Fitting a nanobody to an acidic and hydrophobic patch on a monooxygenase

The site on this antibiotic biosynthesis monooxygenase from Flavobacteriia mixes methionine, leucine and phenylalanine with aspartate and glutamate. Nonpolar side chains invite burial, but carboxylates are costly to strip of water, so a binder must reconcile the two. All structures and binding effects described here are calculated, and none is measured.

Target sequence: MTKKATIVEMVLFKINDGISQEKAENQMSELNEFISKQDGFISRKTSVSEDGQFLDLVFWTDLESATIASEKAMENPKTLKAFEVIDERTMTFKHFSIFNEIQE

Starting nanobody sequence: QVQLVETGGGLVQPGGSLRLSCTASGFSRSFLVYTWYRQAPGKQRELVAVILTAIGLTNYTDSVRGRFTISRDNTKNMVYLQMNSLKPEDTAVYYCNVFGGDSWGQGTQVTVSS

Backbone model:
């Protein structure tokens, strides 16, 4: 049975000075092990623009699942370590309700 | 290199309160994640509290939930741990950390005893 996403979790950020983009990409990718095991997880896409803006999108079945996963991430030292790349002054964290989806 | 300074520890009776302070110097900016850990004699360091400063999310280990509060003063680049209803089991050296465990300061001793 296929679960459907209803929530997009968006994290938008730039990386801290002194951290290479390659290191940041690797550390953000290490979050996959944690996040793929969370209840309500559907998919994740991480990307970066030409000028170094990172975009991390996580698709969840519901907001409660996303919220519980965020709380669990805060309890996990390995997950917290991966966050070291984020320049907190540039970070936006927001959830969006999906109102339309089309697939080929 | 990060320089971590923990202050505010001391001797207190059960049921008392202490407020710990953390300054992480050696960087020109604040950090996304601040944590408090504690280590009792002969035990492993354990996570106590964490704050994700950009969005104000906090979490705590179960044994301190409802008694301890982690907070951030952005204007002073300070992180605090308010410790209420202290128990003898809270006796430990308390450490703050900005990256989840890689660098440690000297810590501040908290002793809860009659």
């Amino acid at each position: 049975m296929t679960k459907k996403a209803t929530i997009v979790e968006m994290v938008l950020f730039k990386i801290n000075d002194g951290i290479s983009q390659e290191k940041a990409e690797n550390q953000m990718s290490e979050l996959n092990e944690f996040i793929s095991k969370q209840d309500g997880f559907i998919s994740r896409k991480t990307s970066v623009s030409e000028d170094g803006q990172f975009l991390d999108l996580v698709f969840w079945t519901d907001l409660e699942s996303a919220t519980i996963a965020s709380e669990k991430a805060m309890e996990n030292p390995k997950t917290l370590k991966a966050f070291e790349v984020i320049d907190e002054r540039t970070m936006t964290f927001k959830h969006f309700s999906i109102f339309n989806e089309i697939q080929e | 290199q990060v320089q971590l300074v923990e202050t505010g520890g001391g001797l207190v009776q059960p049921g008392g309160s202490l407020r710990l302070s953390c300054t992480a110097s050696g960087f020109s900016r604040s950090f996304l994640v601040y944590t408090w850990y504690r280590q009792a004699p002969g035990k492993q360091r354990e996570l106590v509290a964490v704050i994700l400063t950009a969005i104000g999310l906090t979490n705590y280990t179960d044994s301190v939930r409802g008694r301890f509060t982690i907070s951030r003063d952005n204007t002073k680049n300070m992180v605090y741990l308010q410790m209420n209803s202290l128990k003898p089991e809270d006796t430990a050296v308390y450490y703050c950390n900005v990256f989840g465990g890689d660098s440690w300061g000297q810590g501040t001793q908290v002793t809860v005893s009659s």

Numbering is sequential along each chain and follows no antibody scheme. All mutations are in the binder, and each mutant is made from and compared with the best design so far. The starting nanobody has no reliable modelled pose.

The first mutant, S30N/I55Y, has a negative predicted effect. It puts an amide in CDR1 and an aromatic ring in CDR2, but neither it nor the start docks convincingly, so contacts cannot explain the difference.

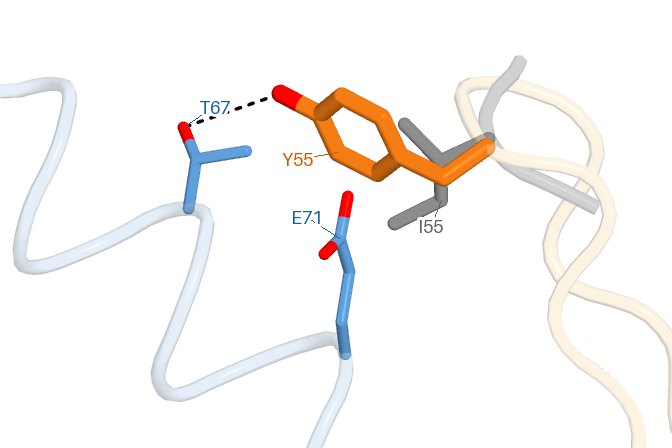
I55Y near target T67 and E71, with the old binder laid onto the new pose; in close-ups the old side chain is gray, the new one orange and target residues blue. Each close-up shows one of several predicted models, with close polar atoms joined by dashes; the text follows the consensus of the predictions, so the two can differ.

With L57M/F99Y, predicted affinity increases greatly, and a defined pose appears. M57 in CDR2 lies against target S70 and M74, while Y99 in CDR3 rests on target L80 and K81. A flexible methionine and a flat ring plausibly suit these helical surfaces, though their contributions cannot be separated. This becomes the best design so far.

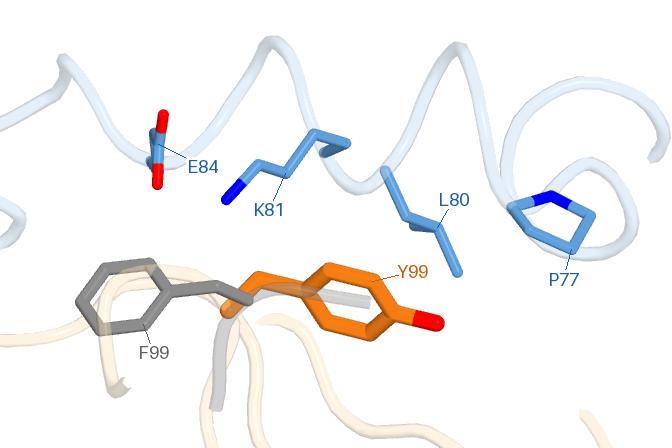
F99Y beside target P77, L80, K81 and E84.

For S28K/T53I, the predicted effect is strongly negative, and the pose becomes uncertain. S28 in CDR1 had hydrogen-bonded to target D17, and T53 in CDR2 had grazed target E88. Both hydroxyls give way to larger groups, and isoleucine has nothing polar to offer a carboxylate.

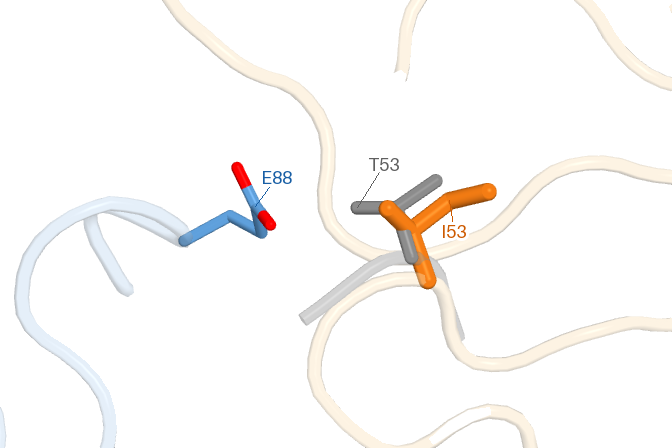
T53I beside target E88.

R29Q/F31R, both in CDR1, sharply decreases predicted affinity and leaves no dependable pose. R29 had lain against target N16 and I19 and hydrogen-bonded to the backbone of D17, whereas F31 only brushed target E88. The arginine had more to lose, and glutamine may be too short to replace it.

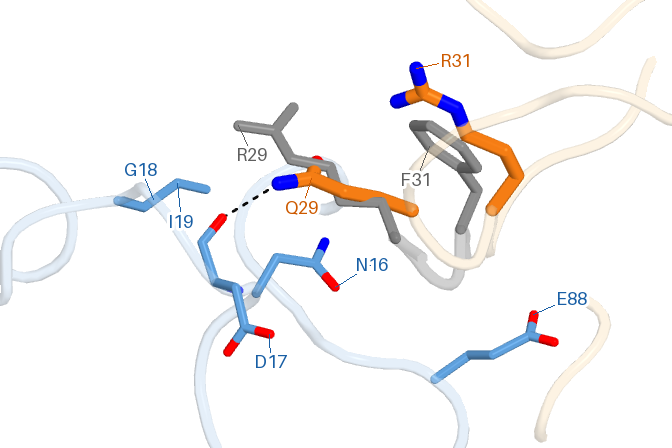
R29Q and F31R with target N16, D17, G18, I19 and E88.

The predicted effect of L52G/T53S in CDR2 is also strongly negative, with no settled placement. L52 had covered target M74 and F83, and T53 had only skimmed target E88. Glycine removes that hydrophobic cover and may loosen the loop as well.

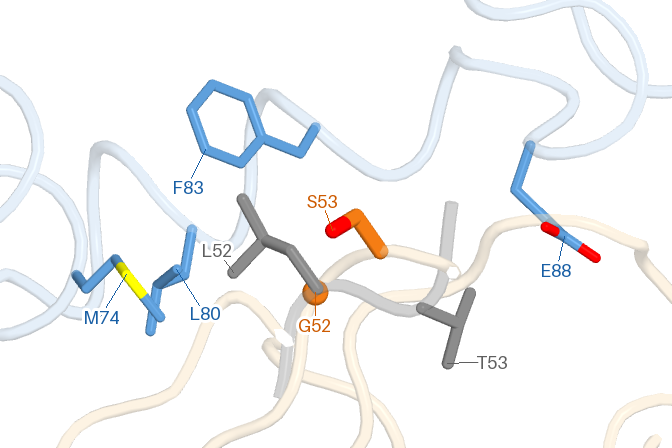
L52G and T53S laid onto the earlier pose, near target M74, L80, F83 and E88.

F31R/Y34R in CDR1 brings a large increase in predicted affinity. Where F31 hardly reached target E88, R31 forms a salt bridge with target E84. Position 34 has no stable target contact before or after. Nearby, binder S30 gains a hydrogen bond to target N16, trades its bond to the E88 side chain for one to that residue's backbone, and packs against E88 in place of R89. Binder V33 leaves target L80.

The salt bridge is an appealing explanation, but Y34R may contribute indirectly. Since R31 is accommodated here, R29Q looks the likelier cause of the earlier loss. Both arginines are carried forward in the new best design so far.

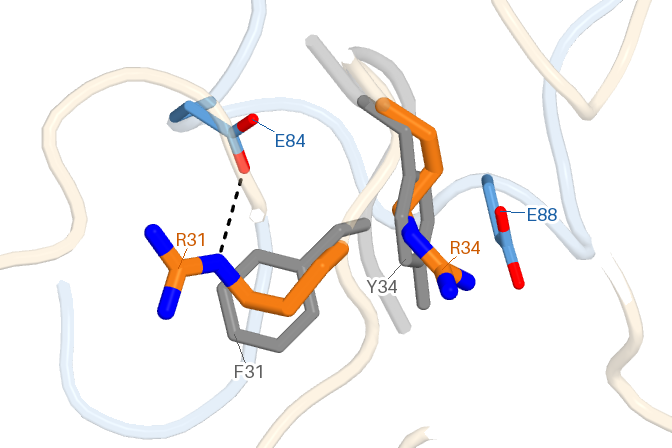
F31R and Y34R with target E84 and E88.

Under L52F/Y99R, predicted affinity decreases steeply and the pose is no longer trustworthy. L52 had fitted against target M74 and F83, and Y99 against target L80 and K81. Phenylalanine may be too bulky for the first spot, while arginine would bring positive charge close to the target's lysine.

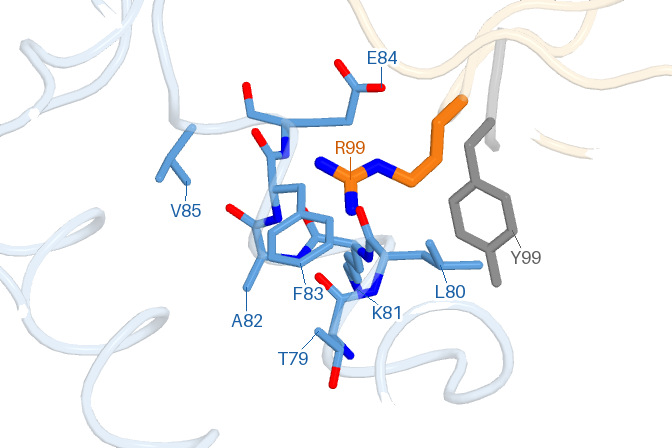
Y99R laid onto the earlier pose, beside target L80, K81, F83 and E84.

S30L/L32E in CDR1 has a strongly negative predicted effect, again without a credible pose. S30 had hydrogen-bonded to target N16, D87 and the backbone of E88, and leucine has no hydroxyl for this. L32 had nestled among target F83, I86, E88 and M91, where a glutamate would probably face both burial and like charge.

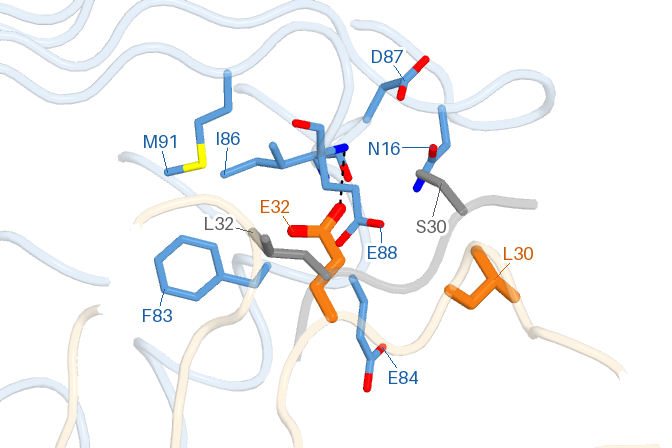
L32E and S30L among target N16, F83, I86, D87, E88 and M91.

Predicted affinity decreases with S30T/Y99F. T30 still touches target E88 but loses the serine's hydrogen bonds, while F99 keeps target L80 and K81 and adds P77 and E84. This points toward position 30, where an extra methyl may misalign the hydroxyl, although losing the tyrosine hydroxyl could also matter.

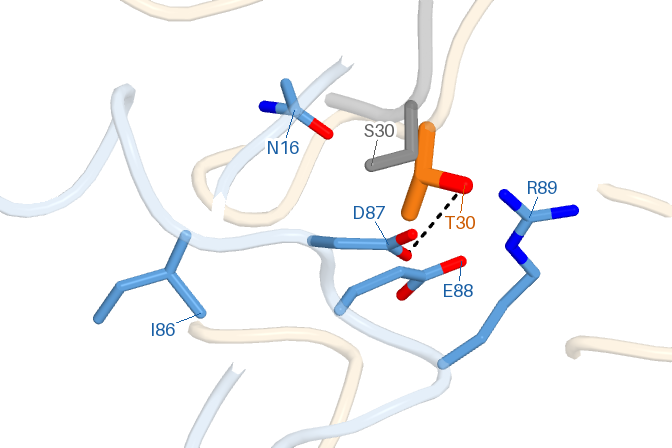
S30T beside target N16, D87, E88 and R89.

S30G/L52S produces a large decrease in predicted affinity, and the binder cannot be placed with confidence. Glycine removes the hydroxyl from the network around target N16 and D87, and serine is a small, polar substitute for leucine against target M74 and F83. Either loss might suffice.

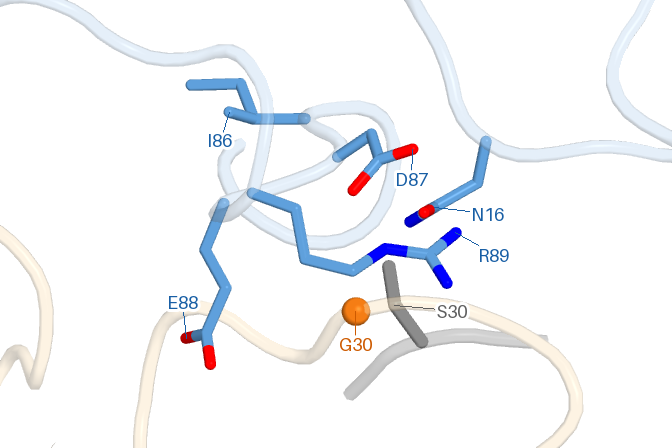
S30G beside target N16, D87, E88 and R89.

With R29N/V33A in CDR1, the predicted effect is strongly negative. R29 had packed against target N16 and bonded to the D17 backbone, but N29 only grazes D17. V33 had contacted target F83 and E84, with a backbone hydrogen bond to E84, but A33 merely brushes E88. Binder S30 picks up packing with target D87 yet loses its backbone bond to N16, and the R31 salt bridge disappears. Shortening these side chains seems to unseat the loop.

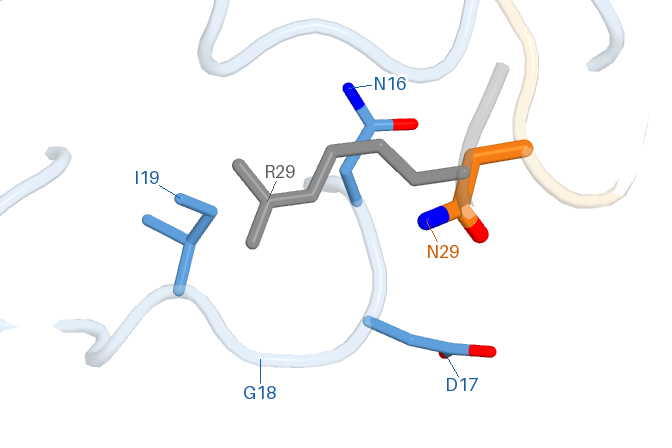
R29N beside target N16, D17, G18 and I19.

R31G/L32I decreases predicted affinity by a wide margin. G31 cannot form the salt bridge to target E84 and scarcely meets E88, while I32 keeps target F83, I86 and E88 but misses M91. Binder L52 now reaches target M91. Binder R29 and S30 lose their hold on target N16, and R29 pairs with target D87 while approaching the like-charged R89. The new contacts apparently do not repay the losses.

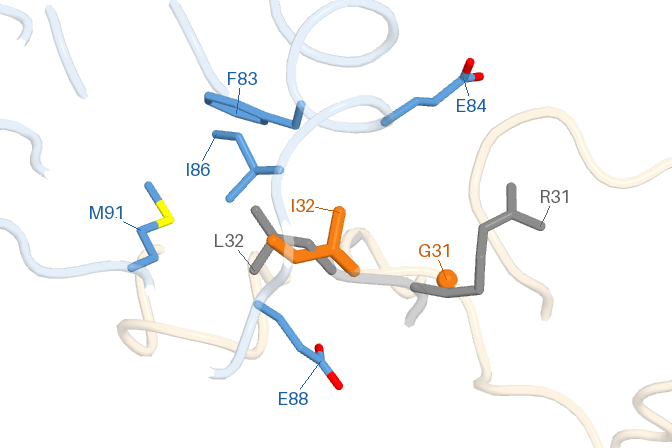
L32I and R31G with target F83, E84, I86, E88 and M91.

The mutant S30Q/A54L has a strongly negative predicted effect and no well-defined pose. S30 had sat among target N16, D87 and E88, and A54 in CDR2 against target E88 and M91. Both replacements are larger, so crowding is a reasonable guess, even though glutamine can form hydrogen bonds.

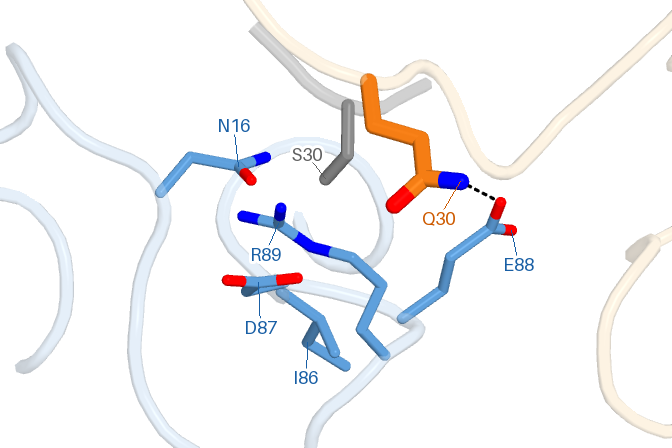
S30Q beside target N16, D87, E88 and R89.

For T53S/Y99N, predicted affinity decreases greatly. S53 preserves the hydrogen bond that T53 now makes to target E88. N99, however, gives up target L80 and K81 and touches E84, while binder R31 loses its salt bridge to E84 and A54 loses target M91. The missing ring is the likelier cause, with asparagine perhaps disturbing the neighbouring charge pair.

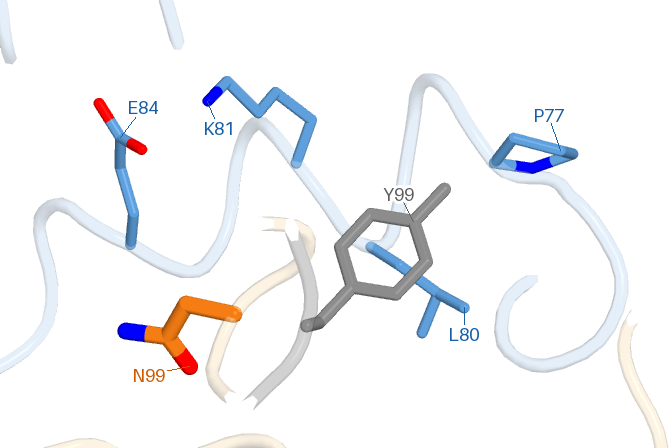
Y99N beside target P77, L80, K81 and E84.

R31G/L52Y has a large negative predicted effect, and the pose shifts. Y52 retains target M74 and F83 and adds M91, but G31 has no lasting contact in place of the salt bridge. Binder R29 exchanges packing on target N16 for a hydrogen bond to it and gains salt bridges with D87 and E88, while S30 loses its bonds to N16. Both R31G mutants thus give up the same links to target E84 and N16, and ion pairs elsewhere rescue neither.

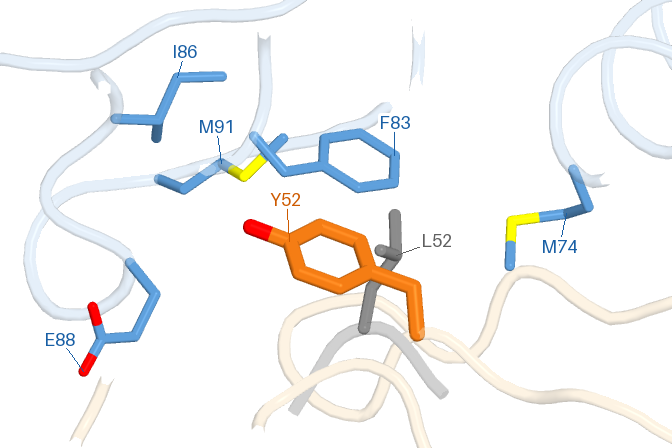
L52Y among target M74, F83, I86, E88 and M91.

Predicted affinity decreases heavily with V33K/I55F, and no reliable pose remains. V33 had lain against target F83 and E84, and I55 against target M91 and F93. Lysine might seem a match for the glutamate, but it would also put charge beside a phenylalanine, and the ring at 55 may not fit where isoleucine did.

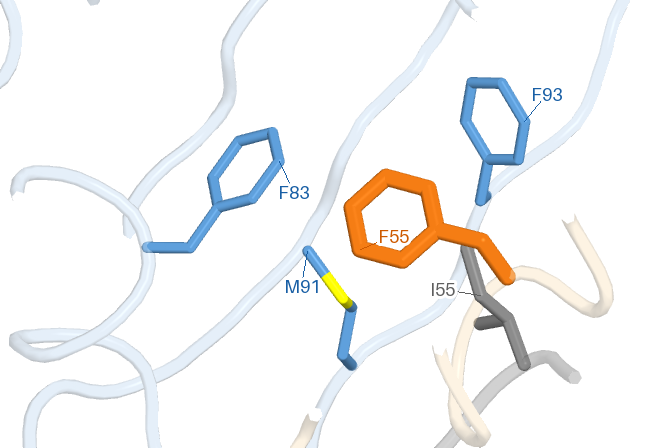
I55F beside target F83, M91 and F93.

V50I/N59R in CDR2 has a negative predicted effect. I50 touches target M74 just as valine did. R59 keeps the packing against target M74 and E75 and replaces a hydrogen bond to E75 with a salt bridge, but loses the bond to the E71 backbone. That backbone bond may be worth more than the added charge, or the larger isoleucine may carry a cost.

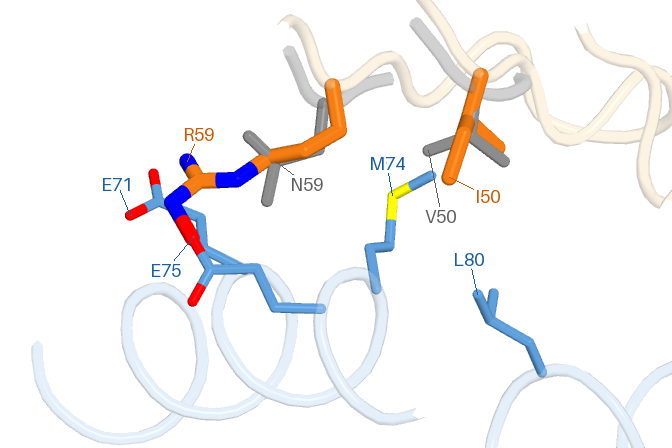
N59R and V50I with target E71, M74, E75 and L80.

With R29V/N59A, predicted affinity decreases. V29 loses the arginine's contacts with target N16 and D17 and only skims E88. A59 keeps target M74 but forfeits the hydrogen bonds to E71 and E75. Binder S30 and V50 gain packing with target R89 and L80 respectively, seemingly too little to offset the lost polar contacts.

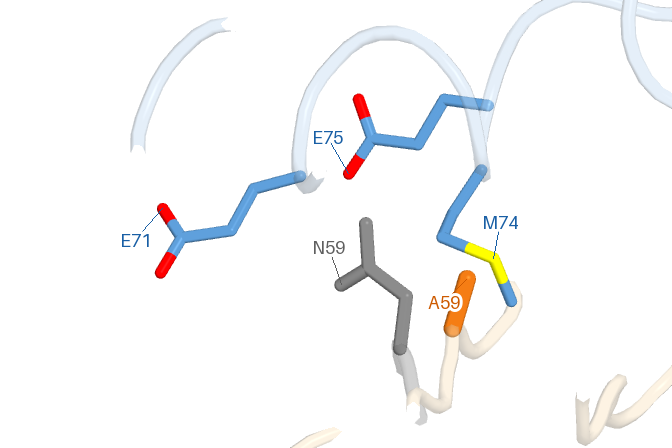
N59A beside target E71, M74 and E75.

The best design overall carries F31R/Y34R/L57M/F99Y. Its predicted affinity is far above that of the start, and its interface is modelled with moderate confidence.

Final nanobody sequence: QVQLVETGGGLVQPGGSLRLSCTASGFSRSRLVRTWYRQAPGKQRELVAVILTAIGMTNYTDSVRGRFTISRDNTKNMVYLQMNSLKPEDTAVYYCNVYGGDSWGQGTQVTVSS

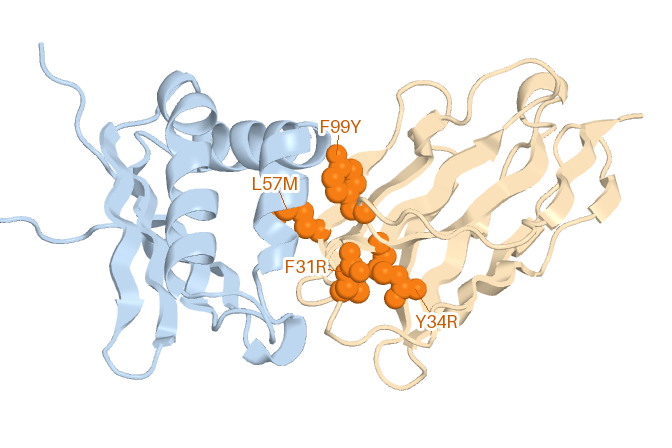
The final complex, with the target pale blue, the binder pale orange and side chains that differ from the start as orange spheres.

The predictions favor a hydrophobic centre of moderately sized aliphatic side chains. Binder L32, V33, V50, L52, A54, I55 and M57 together cover target M74, F83, I86, M91 and F93, while an aromatic ring at 99, tyrosine in the best design, lies on target L80 and K81. Around this centre they favor precisely placed polar groups: R29 at target N16 and the D17 backbone, a small S30 among target N16, D87 and E88, R31 paired with target E84, a hydroxyl at 53 for target E88, and N59 reaching target E71 and E75.

Because every mutant changes two positions, individual preferences remain inferences. On that footing, the predictions argue against replacing S30, shortening R29 or R31, putting charge at 32, 33 or 99, and either shrinking L52 or placing rings at 52 or 55. Despite the site's acidity, they do not favor new salt bridges that come at the cost of existing hydrogen bonds and packing.